# Shaping a nanobody against a DUF2703 protein

A lone arginine stands among the glutamates of the target site, where a helix, a loop and a strand meet. The target is a DUF2703 domain-containing protein from a Deltaproteobacteria bacterium.

Target sequence: MRKILVEYLRLEKEGNTCSRCASSEDVVKRVVREFSEENPGVEIELKEIPLDEKRIGESNTLRINGKDIKEILKTGEEIKTLCVSGCDMIGGTMYCNSFVYKGKVVDSLPEEMLREALRLVIDKA

Starting nanobody: QVQLQESGGGSVQPGGSLTLSCAASGYDDIILRMGWFRQAPGKENEGVAAINIENGRTTYADSVKGRFTISRDNAKDTVYLRMNSLKPEDTAIYYCASLSFNPRTNKFRWYWGQGTQVTVSS

The predicted pose of the binder on its target:
């Protein structure tokens, strides 16, 4: 049986997160369930890790078995973009992680990006 | 933890029918999907049929479409596999399996029964 730990890190303040993180988190929950349905013999644990304002720079980070999705897919450098909803939450300027997938910078985690990363992890196990 | 109890296996002649049942118990988890897998001697485990517990949608392997029907009893956490027009190629150990979700640990995990033998021979 193959065990996978999926960790999603996002800013949480007063029970809320920024819009890109909320969107990414919805994708993570749905894809993890669907991937589990499609892959008997795989156990997946999902950890949603709330961050405080001191760890803003880690917001919108996805790890699989401790390894960042950017490293798994070899998509290069960490990219941060202005997070307007996060700025409103903290009353200041906030830059959040963005994803690079198929040559495009996107704010929210693409579903296909997570599926590809999960496939690579179970194939390399 | 989910426990699965299969029953209904046995021997039949080609063209015969059998119905397998699988009862789920001891659930601390939410059962998301139940289904049947089979393994013939010297072959890999093959998915046969599955049902999504929440919405009742079913899937079947191509080799059994039109011959096998999976269904469930909502009141008893039991699924059934009605197997018609059985062929010698259907001879295998049939395993009930479930995908379950523990909302306290956020774990998605497959559970397996011990298997029941189905033999199709004249």
């Amino acid at each position: 049986m193959r065990k996978i730990l999926v960790e999603y890190l996002r800013l949480e303040k007063e029970g809320n997160t920024c819009s890109r993180c909320a969107s990414s988190e919805d994708v993570v929950k749905r894809v993890v369930r669907e991937f589990s349905e499609e892959n008997p013999g795989v156990e997946i644990e999902l950890k949603e890790i709330p961050l405080d304002e001191k760890r803003i720079g880690e917001s919108n980070t996805l790890r699989i078995n401790g390894k960042d999705i950017k490293e798994i897919l070899k998509t290069g450098e960490e990219i941060k973009t202005l997070c307007v909803s996060g700025c409103d939450m903290i009353g200041g300027t906030m830059y959040c992680n963005s994803f690079v997938y198929k040559g495009k910078v996107v704010d929210s985690l693409p579903e296909e990006m997570l599926r590809e990363a999960l496939r690579l992890v179970i194939d390399k196990a | 933890q989910v426990q699965l109890q299969e029953s209904g296996g046995g021997s039949v002649q080609p063209g015969g029918s059998l119905t397998l049942s699988c009862a789920a118990s001891g659930y601390d988890d939410i059962i998301l999907r139940m289904g049947w897998f089979r393994q013939a001697p010297g072959k890999e485990n093959e998915g046969v049929a599955a049902i999504n517990i929440e919405n009742g949608r079913t899937t079947y392997a191509d080799s059994v479409k039109g011959r096998f029907t999976i269904s469930r009893d909502n009141a008893k956490d039991t699924v059934y596999l009605r197997m018609n027009s059985l062929k010698p190629e259907d001879t295998a150990i049939y395993y009930c399996a479930s995908l379950s979700f523990n909302p306290r640990t956020n774990k998605f995990r497959w559970y397996w029964g011990q298997g029941t033998q189905v033999t199709v021979s004249s």

Numbering runs sequentially along each chain, without an antibody scheme. The structures and shifts in binding described here all come from computation, and none has been measured.

The nanobody's CDR3 loop initially pairs with the target strand at Ile44 and Leu46, while CDR1 and CDR2 reach the helix at target Arg33. Each design is made from, and compared with, the best so far, called the reference.

## 1. Phe108Ile

Binder Phe108 rests against target Val32, Arg33 and Ser36, and its backbone hydrogen-bonds to that of Ile44. Can isoleucine take its place?

The modelled interaction gets far weaker, and no reliable binding arrangement emerges. Isoleucine is hydrophobic too, but its branched shape probably cannot cover the helix as a flat ring does.

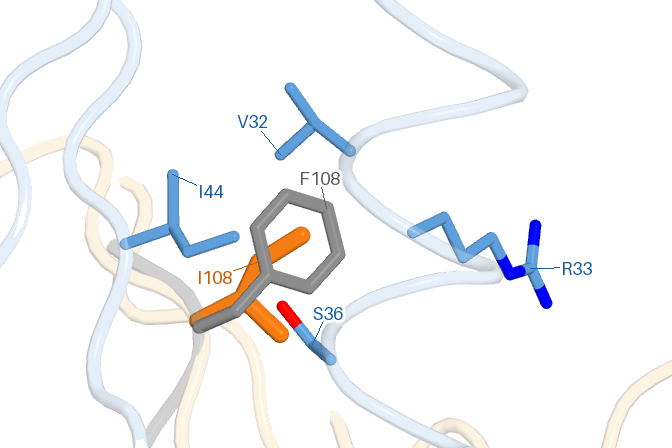
Phe108Ile, with the old side chain gray, the new one orange, and target Val32, Arg33, Ser36 and Ile44 blue. These views use one predicted model apiece and draw its polar contacts as dashes; a bond that most other predictions lack is treated as absent in the text.

## 2. Leu99Ile, Thr105Ala, Lys107Asn, Phe108Tyr

Binder Leu99 touches target Ser36 and Glu37, and Phe108 lies on the same helix. Thr105 grazes the strand, where Lys107 forms a salt bridge with target Glu43 and touches Glu45. What follows when all four change?

The design ranks far lower, with its placement uncertain. Losing a positive charge beside the acidic strand may contribute, though no change is tested alone.

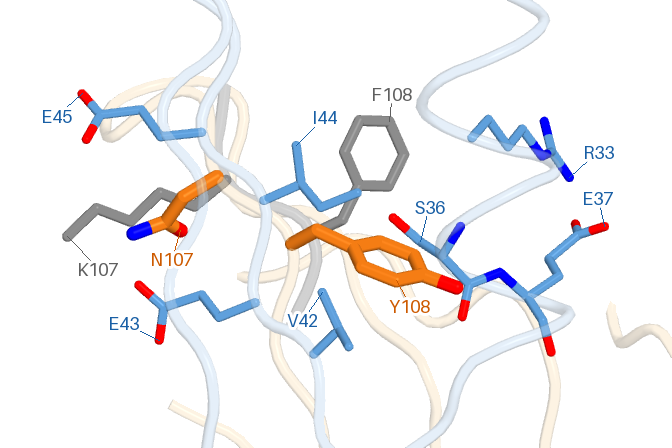
Phe108Tyr and Lys107Asn, overlaid on the reference pose, near target Arg33, Ser36, Glu43 and Glu45.

## 3. Arg109Ile, Trp110Ser

Binder Arg109 pairs its charge with target Glu43. Trp110 lies against target Glu37 and Pro40 and hydrogen-bonds to the Ser36 backbone. How do isoleucine and serine compare?

The pair is strongly disfavored by the calculation, which finds no convincing complex. Removing the charge, the broad ring or both could account for this.

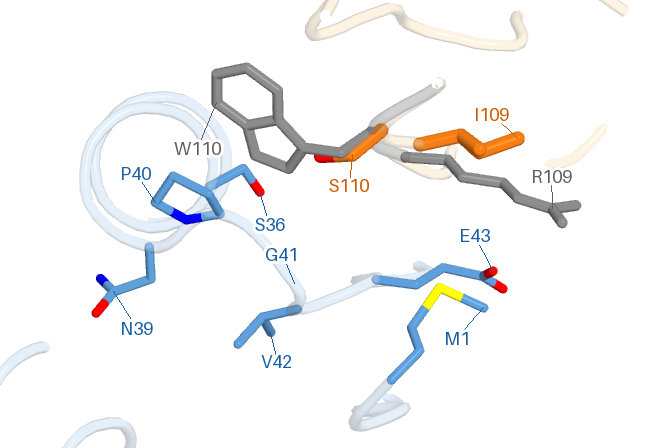
Trp110Ser and Arg109Ile, overlaid on the reference pose, near target Ser36, Pro40 and Glu43.

## 4. Asn106Gly, Lys107Arg, Phe108Tyr, Arg109Pro

Binder Asn106 and Phe108 make backbone hydrogen bonds with target Leu46 and Ile44, while Lys107 and Arg109 form salt bridges with Glu43. What does rewriting this stretch do?

It gives a far poorer predicted binder with no settled position. Proline lacks a backbone NH and glycine adds flexibility, so either may disturb the strand pairing. The charge at 109 also disappears.

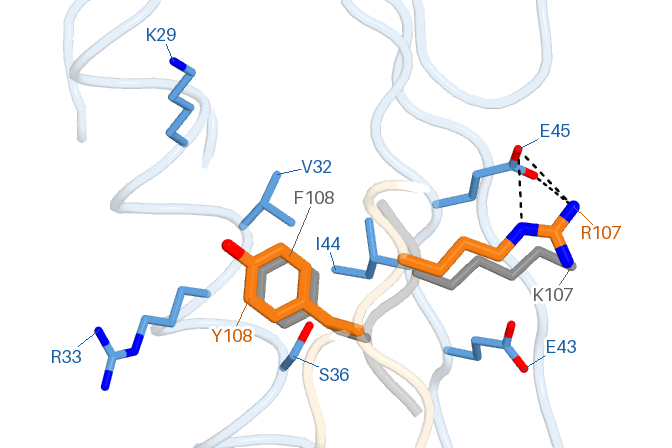
Phe108Tyr and Lys107Arg beside target Val32, Arg33, Glu43 and Glu45.

## 5. Phe108Pro

Binder Phe108 meets the target helix with its ring and target Ile44 with its backbone. How does proline fare here?

The change is predicted to diminish binding sharply, and the complex cannot be modelled with confidence. Proline probably compromises both roles, being too small to cover the helix and unable to donate a backbone hydrogen bond.

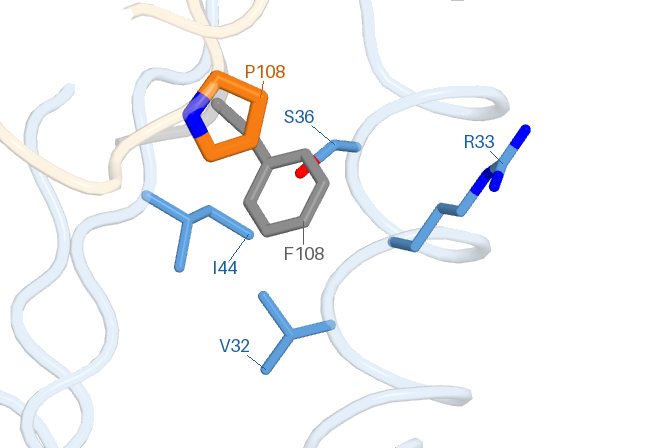
Phe108Pro, overlaid on the reference pose, with target Val32, Arg33, Ser36 and Ile44.

## 6. Arg33Lys

The binder has its own Arg33, in CDR1, which only brushes target Glu37. Does it matter which positive side chain sits here?

Lysine ranks higher, and this design becomes the reference. Lys33 keeps a positive charge near Glu37 but touches it just as lightly, so the contacts do not explain the gain.

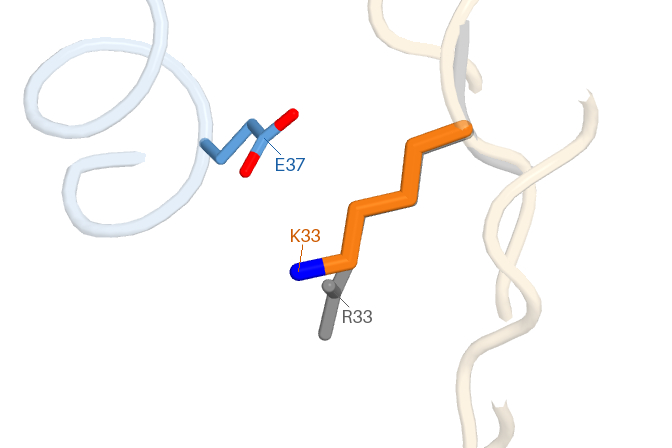
The binder's Arg33Lys change beside target Glu37.

## 7. Leu99Gln, Lys107Tyr, Phe108Thr, Trp110Ser

Binder Leu99, Phe108 and Trp110 together cover the target's helix and Pro40, while Lys107 pairs with target Glu43. Can uncharged polar groups serve instead?

The modelled interaction gets much weaker, leaving no trustworthy arrangement. Threonine and serine probably leave bare the surface that the rings cover, although the other changes may share the blame.

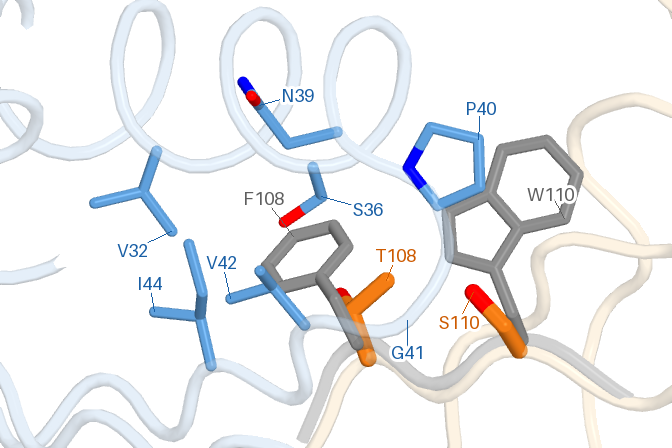
Phe108Thr and Trp110Ser, overlaid on the reference pose, near target Val32, Ser36, Pro40 and Ile44.

## 8. Phe108Leu

The ring of binder Phe108 spans target Val32, Arg33 and Ser36. Is leucine a workable substitute?

This design ranks far lower and has no dependable placement. Leucine, unlike isoleucine, does not branch next to the backbone, so their shared result points toward a need for the ring's size and flatness.

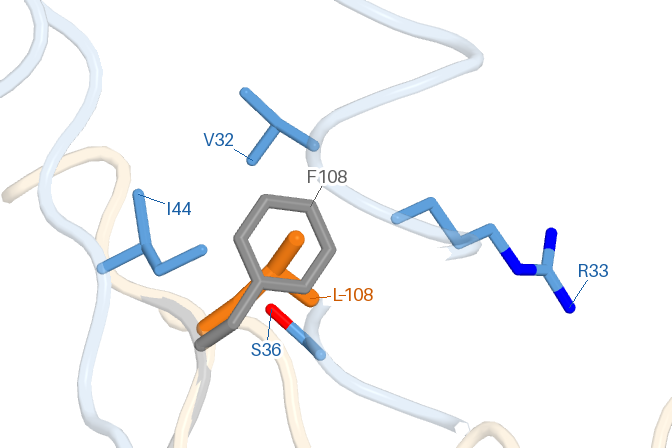
Phe108Leu with target Val32, Arg33, Ser36 and Ile44.

## 9. Leu32Gln, Glu54Asp, Phe108His, Arg109Ser

Binder Leu32 and Phe108 both touch target Arg33, and Glu54 forms a salt bridge with it. Binder Arg109 pairs with target Glu43. What comes of changing them together?

The set is heavily disfavored by the calculation, and its contacts remain unresolved. Shorter or more polar side chains may enclose the target's arginine less well, and serine cannot replace the salt bridge to Glu43.

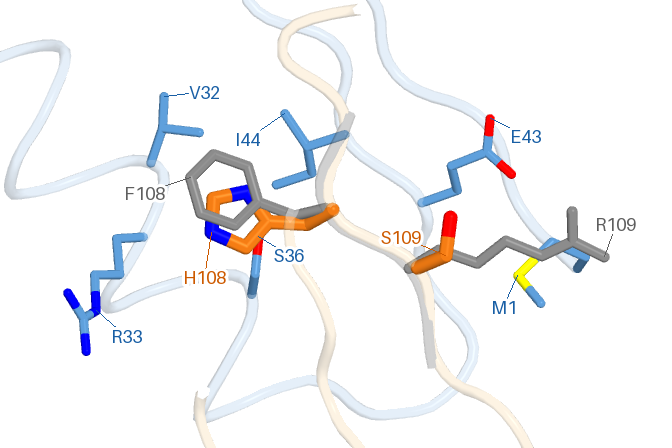
Phe108His and Arg109Ser, overlaid on the reference pose, near target Val32, Arg33, Ser36 and Glu43.

## 10. Lys33Tyr

Binder Lys33 makes only glancing contact with target Glu37. What happens with tyrosine there?

The result is a much poorer predicted binder that cannot be placed reliably. So light a contact hardly explains the drop, but the lost charge or the ring's bulk may matter.

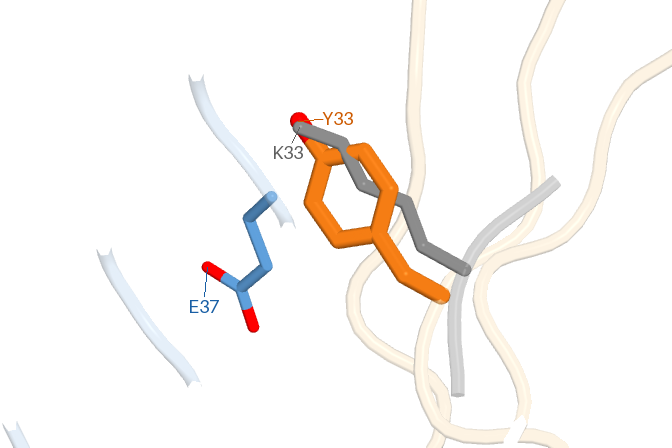
Lys33Tyr beside target Glu37.

## 11. Leu32Gln, Lys33Ser, Leu99Trp, Arg109Ile

Binder Leu32 touches target Arg33, Lys33 skims Glu37, Leu99 meets Ser36 and Glu37, and Arg109 pairs with Glu43. How does this combination of replacements do?

It is predicted to diminish binding greatly, and no clear complex forms in the model. Tryptophan may crowd the helix, and positive charges vanish near target glutamates, but these effects cannot be separated.

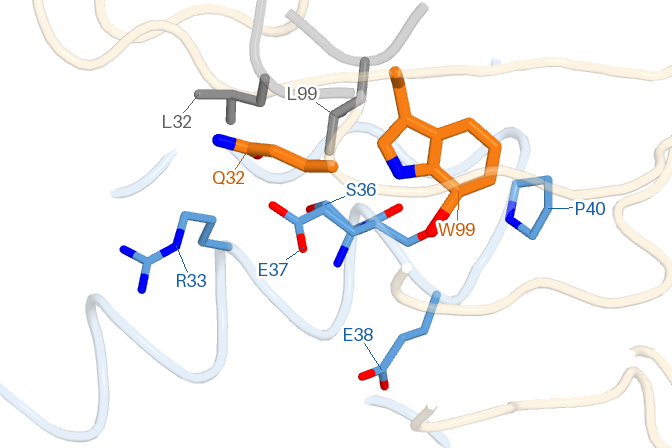
Leu99Trp and Leu32Gln near target Arg33, Ser36, Glu37 and Pro40.

## 12. Leu99His, Phe108Tyr

Binder Leu99 sits against target Ser36 and Glu37, and Phe108 against Val32, Arg33 and Ser36. What if both carry rings capable of hydrogen bonding?

The modelled interaction gets far stronger, and both changes join Lys33 in the reference. His99 keeps leucine's contacts, reaches target Arg33, and hydrogen-bonds to Ser36 and the Glu37 backbone. Tyr108 preserves phenylalanine's contacts. Nearby, binder Lys33 gains a salt bridge with target Glu37 and Trp110 bonds to that residue's backbone, while Asn106 stops resting against Leu46.

The richer polar network plausibly drives the gain, though neither change is isolated. Tyr108 also appears in designs 2 and 4, so its companions seem to matter.

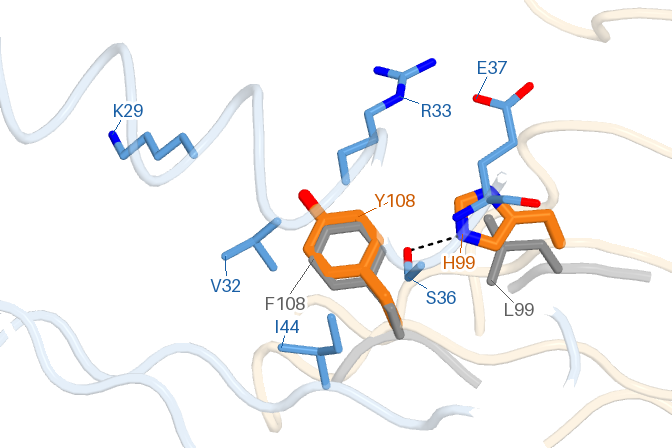
Phe108Tyr and Leu99His with target Val32, Arg33, Ser36, Glu37 and Ile44.

## 13. Asn52Lys

Binder Asn52, in CDR2, has no lasting contact with the target. What does a positive charge do here?

Predicted binding is essentially unchanged, and the reference keeps asparagine. Lys52 just reaches target Glu37, probably too loosely to add anything.

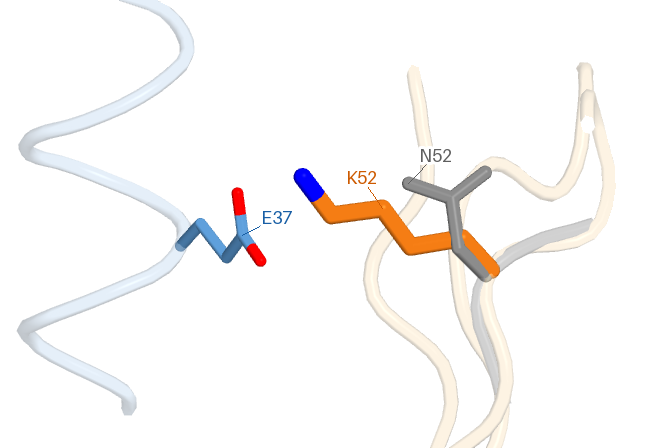
Asn52Lys beside target Glu37.

## 14. Leu32Asn, Thr105Gly

Binder Leu32 leans on target Arg33, and Thr105 lightly touches target Glu45. Will asparagine and glycine do as well?

The design ranks lower and is set aside. Both contacts persist, and binder Asn106 again rests on target Leu46, so no lost contact explains the decline. Leucine may better suit the nonpolar stem of arginine, or glycine may loosen CDR3.

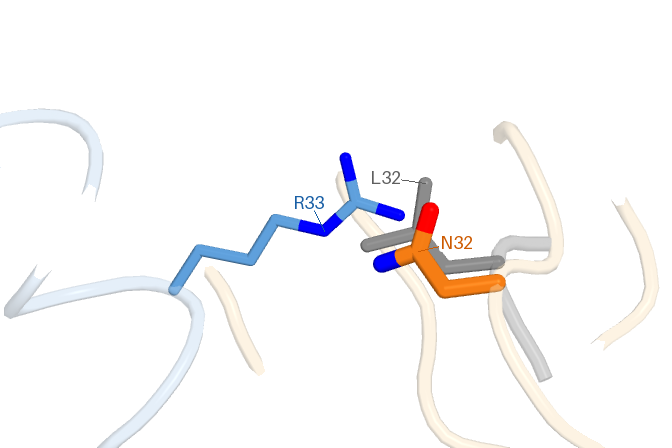
Leu32Asn beside target Arg33.

## 15. Ser100Ala, Phe101Tyr, Lys107Arg, Trp110Tyr

Binder Ser100 and Phe101 make no consistent target contact. Lys107 pairs with target Glu43 and touches Glu45, while Trp110 covers Glu37 and Pro40 and bonds to the Ser36 and Glu37 backbones. What do these conservative changes bring?

Together they are predicted to boost binding, and all four enter the reference. Arg107 touches Glu43 but loses the salt bridge and the Glu45 contact. Tyr110 keeps tryptophan's contacts except the Ser36 bond. Binder Asn106 settles against target Leu46 and gains a hydrogen bond to Glu48. CDR3 may sit better overall, but no single change can be credited.

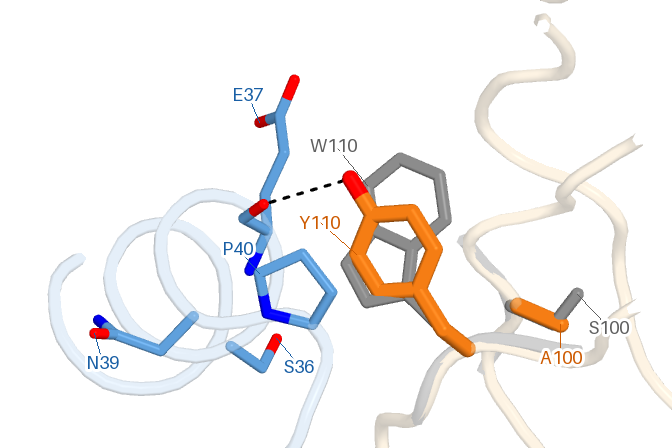
Trp110Tyr and Ser100Ala with target Ser36, Glu37, Asn39 and Pro40.

## 16. Thr105Leu, Arg107Lys, Tyr108Ser, Tyr110Leu

Binder Thr105 grazes target Glu45 and Leu46, and Arg107 touches Glu43. Tyr108 lies on the target helix, and Tyr110 on Glu37 and Pro40. How does the loop respond to these replacements?

The modelled interaction gets far weaker, with no credible placement. Lysine at 107 is present in earlier references, so losing the aromatic rings is a likelier cause.

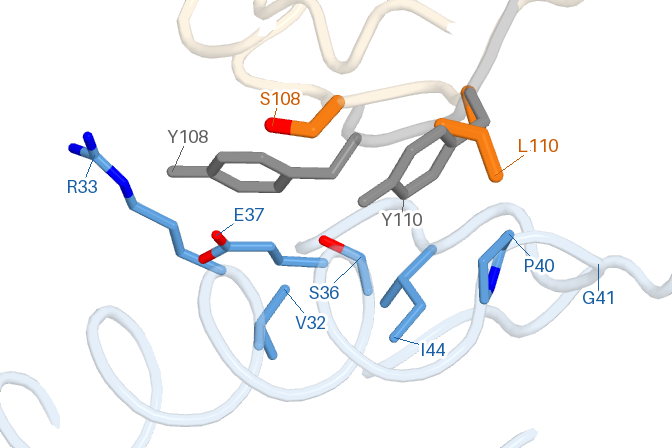
Tyr110Leu and Tyr108Ser, overlaid on the reference pose, near target Val32, Arg33, Ser36, Glu37 and Pro40.

## What this target wants

Design 15 is the best overall, a far better predicted binder than the start, with a confidently modelled interface. It carries Arg33Lys, Leu99His, Ser100Ala, Phe101Tyr, Lys107Arg, Phe108Tyr and Trp110Tyr.

Final nanobody: QVQLQESGGGSVQPGGSLTLSCAASGYDDIILKMGWFRQAPGKENEGVAAINIENGRTTYADSVKGRFTISRDNAKDTVYLRMNSLKPEDTAIYYCASHAYNPRTNRYRYYWGQGTQVTVSS

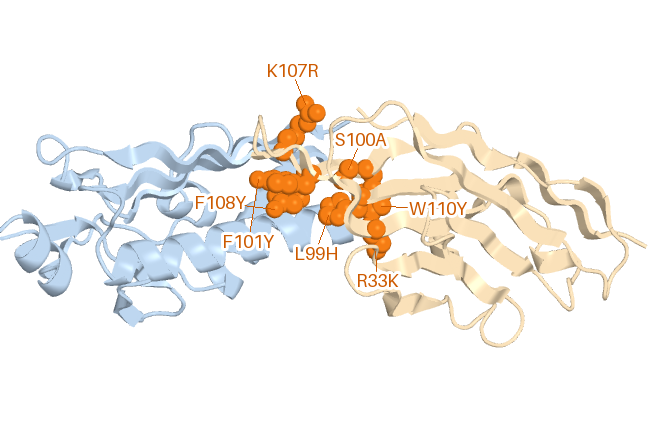
The final complex, with the target pale blue, the binder pale orange and side chains that differ from the start as orange spheres.

The predictions favor a CDR3 whose backbone pairs with target Leu46 and Ile44 through binder positions 106 and 108. The clearest preference is for phenylalanine or tyrosine at 108, against the helix. Alongside Tyr108, they favor His99, which hydrogen-bonds to target Ser36 and Glu37. Tryptophan or tyrosine at 110 covers target Pro40, together with framework Phe37 and Trp112.

Around this core, the favored designs match charges: binder Lys33 with target Glu37, Arg109 with target Glu43, and Glu54 with target Arg33. They also keep leucine at 32 and lysine or arginine at 107.

The predictions argue directly against isoleucine, leucine or proline at binder position 108 and tyrosine at 33. Less certainly, since the evidence comes from combined changes, they also discourage removing the ring at 110, neutralizing 107 or 109, making 32 polar, and placing glycine or proline in the paired strand.